# Fitting a minibinder to UPF0235 protein IPM54_15470

The binder covers a surface of strands and adjoining loops on UPF0235 protein IPM54_15470, from Polyangiaceae. It is a 65-residue minibinder that lays two helices across a mixture of charged, polar and hydrophobic side chains.

Target sequence: MSQPPNSLPGEWDRLEVSERAGAVRFSVHVRPRSSRSAIIGVRDGSLDVALTSPPAEGAANDELRKLLARAFEVTRRDVNIIVGLASRSKLIEINGITPALVRELLSKAKR

Starting binder sequence: MNFNPEEQALLEEFQRQVIDGVREFMAAHRDEVDEDLLGQDIAFLMKVYRGMERDFRDELERLRQ

Backbone model:
Amino acid sequence: MSQPPNSLPGEWDRLEVSERAGAVRFSVHVRPRSSRSAIIGVRDGSLDVALTSPPAEGAANDELRKLLARAFEVTRRDVNIIVGLASRSKLIEINGITPALVRELLSKAKR
Amino acid sequence: MNFNPEEQALLEEFQRQVIDGVREFMAAHRDEVDEDLLGQDIAFLMKVYRGMERDFRDELERLRQ
């Protein structure tokens, strides 16, 4: 008996994701000083996220790792900022996940 | 350059982000020999830089209003 098809948001398909052995990469843009910590959507192929922290390096990066680790069901150690440590615009690598699972978990988190 | 001190600080931060981004990218790809994988990551780097430039431009506009 087949399960009913899961909804696939067209928004999450627009996220540009690359795969390396056991990891994925994608870009993120951070909106600081927001009212909540949340994944907002996809803008220009990048993941758009809101953080409550001011744009100070350490606090915002820790909040981002926490947000992504929770959303993608990995540990904070699995979330790496490859480029953009001091910037709102970042290249992220997440170990232990695939592009298909990224899109599935993003669809689940927005619900 | 006709930037006041606050605008000059903003420009210098943008320049630092770009320079740091190149260094971070080169460190992450020091041993990469696969040209296709490198090309994909360069495309991601370019997307990151477009975001940095847009943020700089938006903040500069805010300071000048």

Every structure here, like every gain, loss or lack of change, is estimated by computation rather than measured. Each variant is compared with the reference, the best design up to that point. Mutations are always in the binder, and target residues are identified as such.

## 1. Q17Y and V48T

Q17 hydrogen-bonds to the backbone of target A86, while V48 rests against target S89, K90 and L91. What happens with tyrosine and threonine in their places?

The variant underperforms badly in silico and is dropped. It yields no reliable pose, so contacts cannot explain the loss.

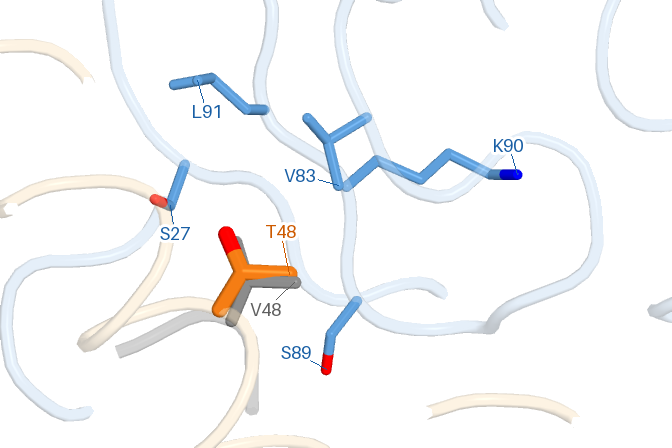
V48T near target S89, K90 and L91, with the old side chain gray, the new one orange and target residues blue. Only one of the repeated predictions is pictured each time, with dashes for its possible hydrogen bonds; the text counts only contacts that most of the models share.

## 2. L37W and K47H

L37 leans on target R20, and K47 forms a salt bridge with target E16. How do tryptophan and histidine compare?

The pair is computed to be unfavorable, and the reference stands. W37 still meets target R20, but H47 offers target E16 a hydrogen bond instead of a salt bridge. Histidine is shorter and mostly uncharged, which may contribute.

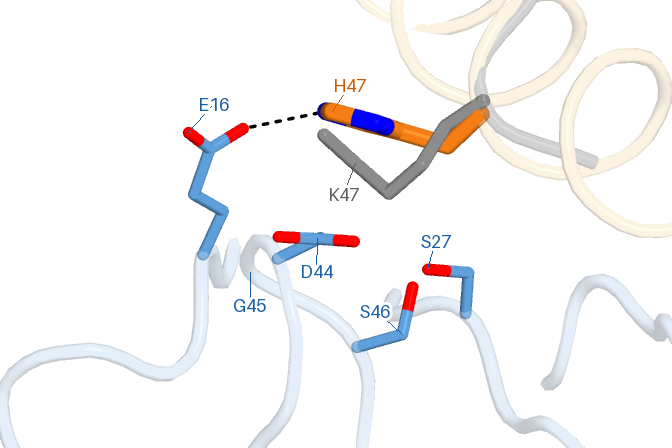
K47H beside target E16, D44 and G45.

## 3. F44E

F44 lies against target E16, V17, S18 and L91. What follows when its ring gives way to a carboxylate?

This variant outperforms the start in silico and becomes the reference. E44 keeps contact with target L91, hydrogen-bonds to target S18 and forms a salt bridge with target R25. These polar neighbors probably suit an acid better than an aromatic ring.

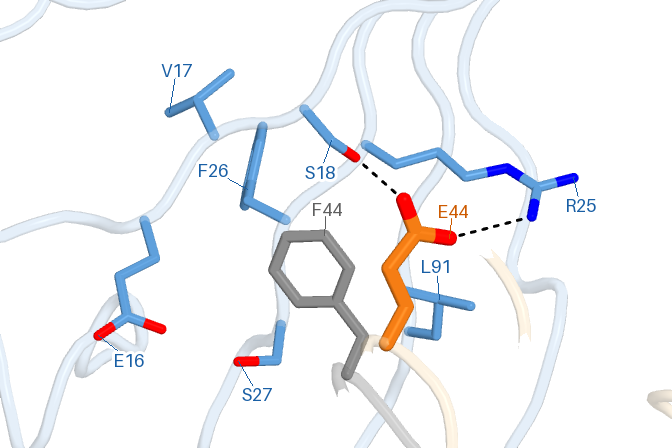
F44E among target S18, R25 and L91.

## 4. Q17F and R54T

Q17 bonds to the backbone of target A86, while R54 pairs with target D44 near the like-charged target R43. What do phenylalanine and threonine do here?

They are expected to hurt greatly, and neither is kept. F17 touches the target loop without the hydrogen bond, and T54 loses the salt bridge. Binder D55 also loses its pairing with target R43, so a disrupted charge network may be involved.

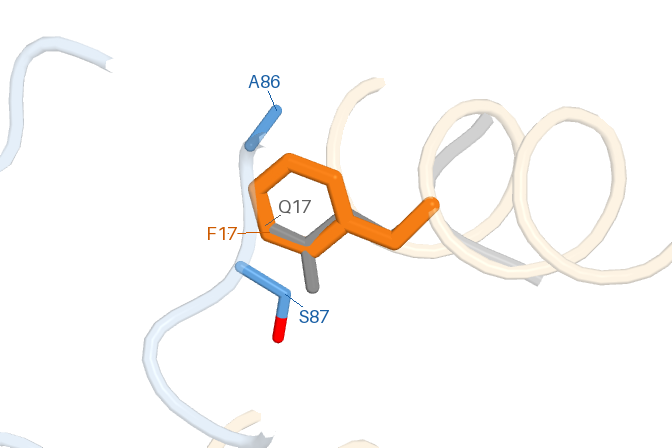
Q17F next to target A86 and S87.

## 5. G51P

G51, in the second helix, only grazes target S89. How does proline fare there?

It underperforms in silico, so glycine stays. P51 reaches target H29, but the bond from Q17 to target A86 and the salt bridge from D41 to target R25 disappear. Proline probably distorts the helix and shifts the binder.

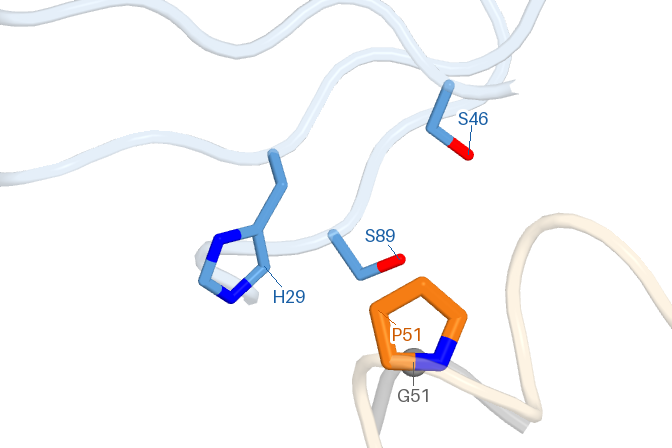
G51P with target H29, S46 and S89.

## 6. E44F and R54L

E44 engages target S18, R25 and L91, and R54 pairs with target D44. What if both become hydrophobic?

The change is computed to be unfavorable and is discarded. F44 makes broad contact but cannot form a salt bridge with target R25, while L54 has no lasting partner. The loss fits the preference for glutamate in variant 3, though R54L may share responsibility.

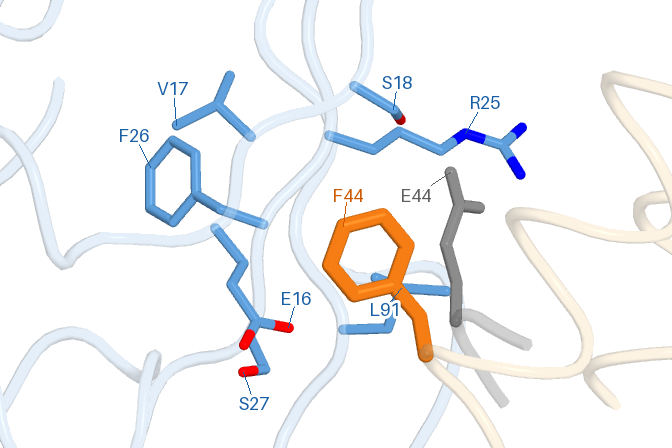
E44F among target S18, R25, F26 and L91.

## 7. Y49L and E59D

Neither Y49 nor E59 contacts the target consistently. Does changing them to leucine and aspartate matter?

Together they are expected to help, and both join F44E in the reference. D59 forms a salt bridge with target R88, while L49 still has no regular partner. K47 also gains a hydrogen bond to the backbone of target D44. The shorter acid may place its charge better, but the two mutations' effects cannot be separated.

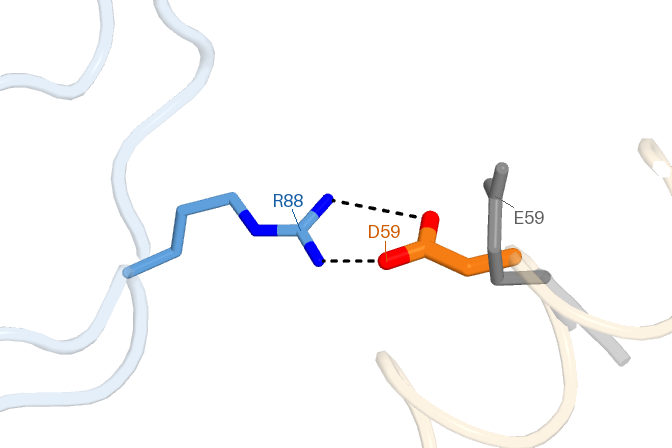
E59D beside target R88.

## 8. I19S and G21A

I19 has no persistent target contact, and G21 just brushes target V83. What comes of serine and alanine at these positions?

The computed effect is about neutral, leaving the reference in place. S19 and A21 relate to the target much as their predecessors do, which probably explains the tolerance.

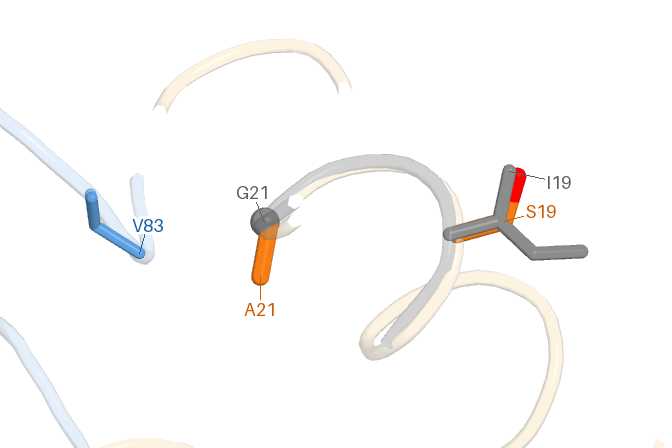
G21A and I19S, shown with target V83.

## 9. H29Y and M52Q

Binder H29 hydrogen-bonds to target R25, and M52 sits against target S87. How does the design respond to tyrosine and glutamine?

It underperforms the reference in silico and is set aside. Y29 keeps a hydrogen bond to target R25, and Q52 adds one to target S87. The contacts offer no clear reason for the decline.

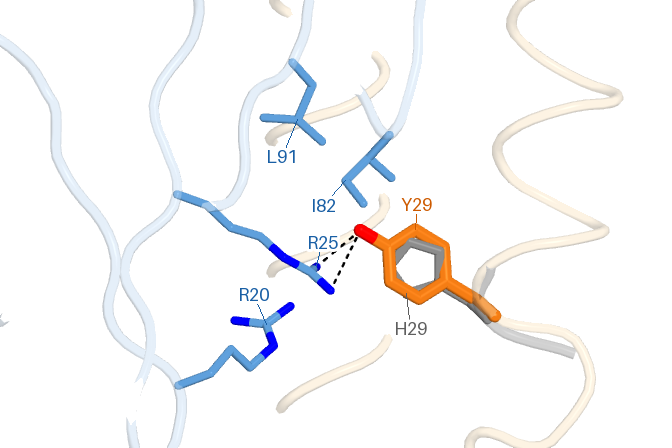
H29Y near target R20, R25 and I82.

## 10. Q17L and D59Y

Q17 bonds to the backbone of target A86, and D59 pairs with target R88. What is the effect of leucine and tyrosine?

Little changes in silico, and the reference is retained. L17 lies against target A86 and S87, while Y59 hydrogen-bonds to target R88. These contacts may compensate, suggesting that neither original interaction is indispensable.

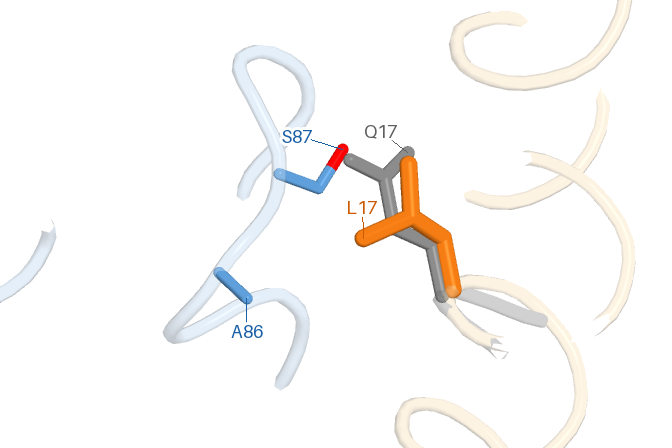
Q17L next to target A86 and S87.

## 11. Q17N and E24R

Q17 and E24 hydrogen-bond to the target backbone at A86 and G84, respectively. What happens when the first is shortened and the second reverses charge?

The combination is computed to be strongly unfavorable and is dropped. N17 touches the loop without its hydrogen bond, and R24 bonds to the backbone of target I82 instead. Arginine cannot accept a backbone NH bond as glutamate can, which may unsettle the fit along this loop.

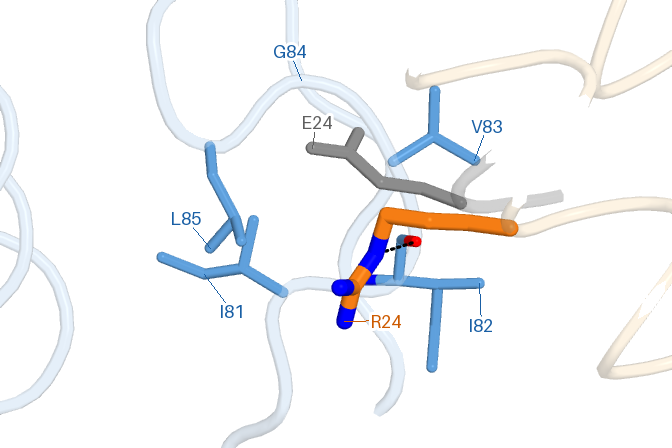
E24R alongside target I82, G84 and L85.

## 12. G21A and D41S

G21 lightly touches target V83, while D41 forms salt bridges with target R20 and R25. How do alanine and serine perform?

The variant outperforms the reference in silico, and both mutations are carried forward. A21 remains marginal to the interface, S41 hydrogen-bonds to the same arginines, and E44 gains a salt bridge with target R20. F25 and L37 also settle against target V83 and R20, respectively. Serine may allow a closer fit. The neutral result with G21A in variant 8 points toward D41S without isolating it.

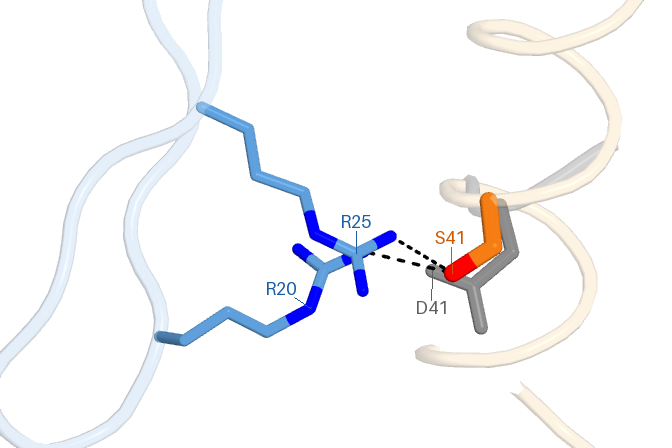
D41S with target R20 and R25.

## 13. E24M and D55Q

E24 bonds to the backbone of target G84 and L85, while D55 engages target H29 and R88. What if both acids become uncharged?

This is expected to hurt, so the acids stay. M24 still touches target V83 and L85 but loses the backbone bonds. Q55 gives up the hydrogen bond to target H29 and the salt bridge with target R88. Either polar loss could account for the result.

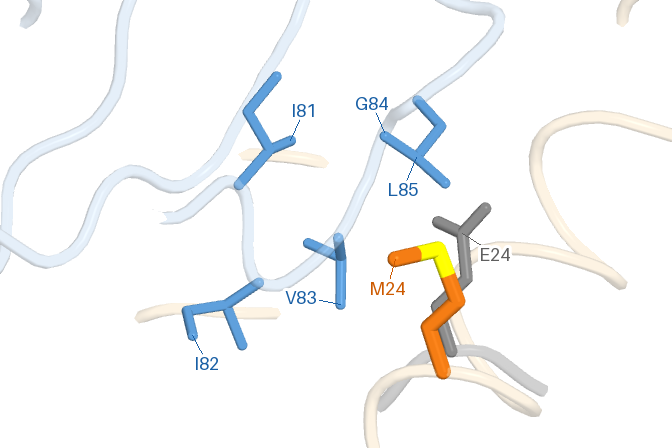
E24M alongside target V83, G84 and L85.

## 14. Q17E and R62K

Q17 bonds to the backbone of target A86, and R62 sits near the like-charged target R88. Do glutamate and lysine make a difference?

The variant is computed to be roughly level with the reference and is not adopted. E17 hydrogen-bonds to target S87 instead, and K62 makes no sustained contact. Gains and losses elsewhere may cancel.

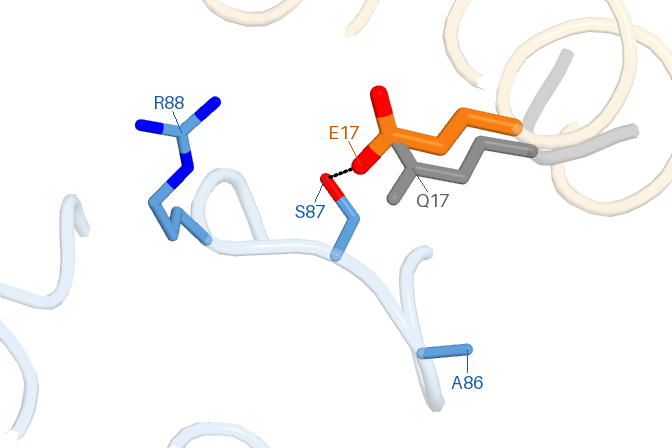
Q17E near target A86, S87 and R88.

## 15. Q40W and M52Q

Q40 scarcely reaches target R20, and M52 rests on target S87. What do tryptophan and glutamine bring?

The pair underperforms by a wide margin in silico and is rejected. With no dependable pose, the cause is unclear. M52Q also appears in the unfavorable variant 9, but is never tested alone.

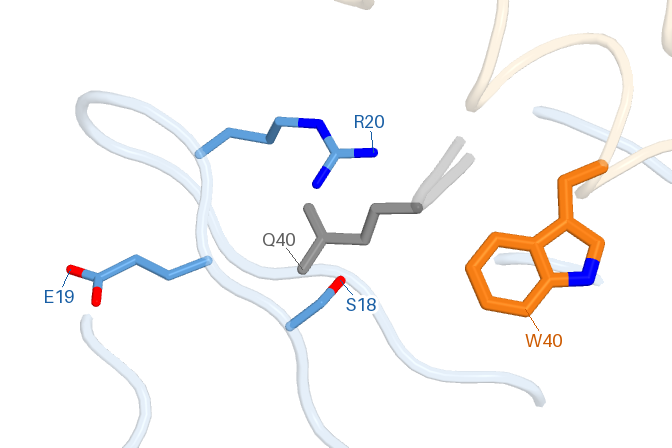
Q40W laid onto the earlier design's pose, near target S18, E19 and R20.

## 16. Q40R and D58A

Q40 and D58 make only glancing contact with target R20 and R43, respectively. How do arginine and alanine fare?

No appreciable effect is expected, and the reference holds. R40 brings positive charge near target R20, and A58 has no regular partner. Both positions may be peripheral enough to absorb the change.

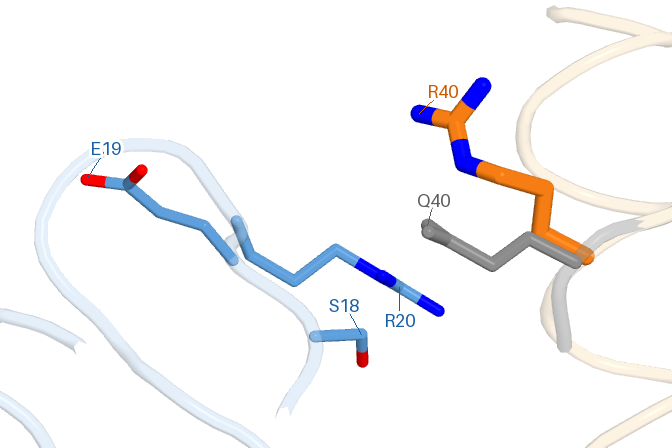
Q40R near target S18, E19 and R20.

## What this target wants from a binder

The best design is variant 12, carrying G21A, D41S, F44E, Y49L and E59D. It far outperforms the start in silico, and its interface is predicted with confidence.

Final binder sequence: MNFNPEEQALLEEFQRQVIDAVREFMAAHRDEVDEDLLGQSIAELMKVLRGMERDFRDDLERLRQ

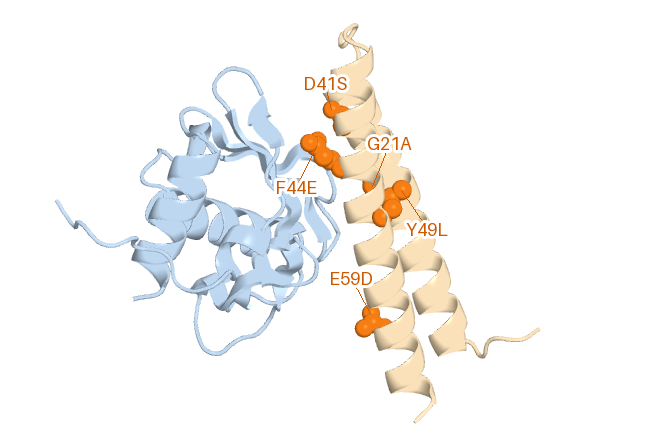
The final complex, with the target pale blue, the binder pale orange and side chains that differ from the start as orange spheres.

The predictions favor polar partners for target S18, R20 and R25. Glutamate at binder position 44 has the clearest support, while serine at 41 is favored together with alanine at 21. In the model, binder F25, L37, V48 and M52 supply nonpolar contact, and K47 and R54 pair with target E16 and D44. Binder D55 and D59 meet target R88, although tyrosine at 59 is tolerated alongside Q17L.

Along the target loop from G84 to S87, the predictions favor glutamate at binder position 24 to accept backbone hydrogen bonds. Position 17 accommodates glutamine, leucine or glutamate in the combinations tried.

The predictions argue against proline at binder position 51 and phenylalanine at 44. With less certainty, because the mutations come in pairs, they also disfavor aromatics or asparagine at 17, glutamine at 52, and loss of the existing charges at 24, 47, 54 and 55.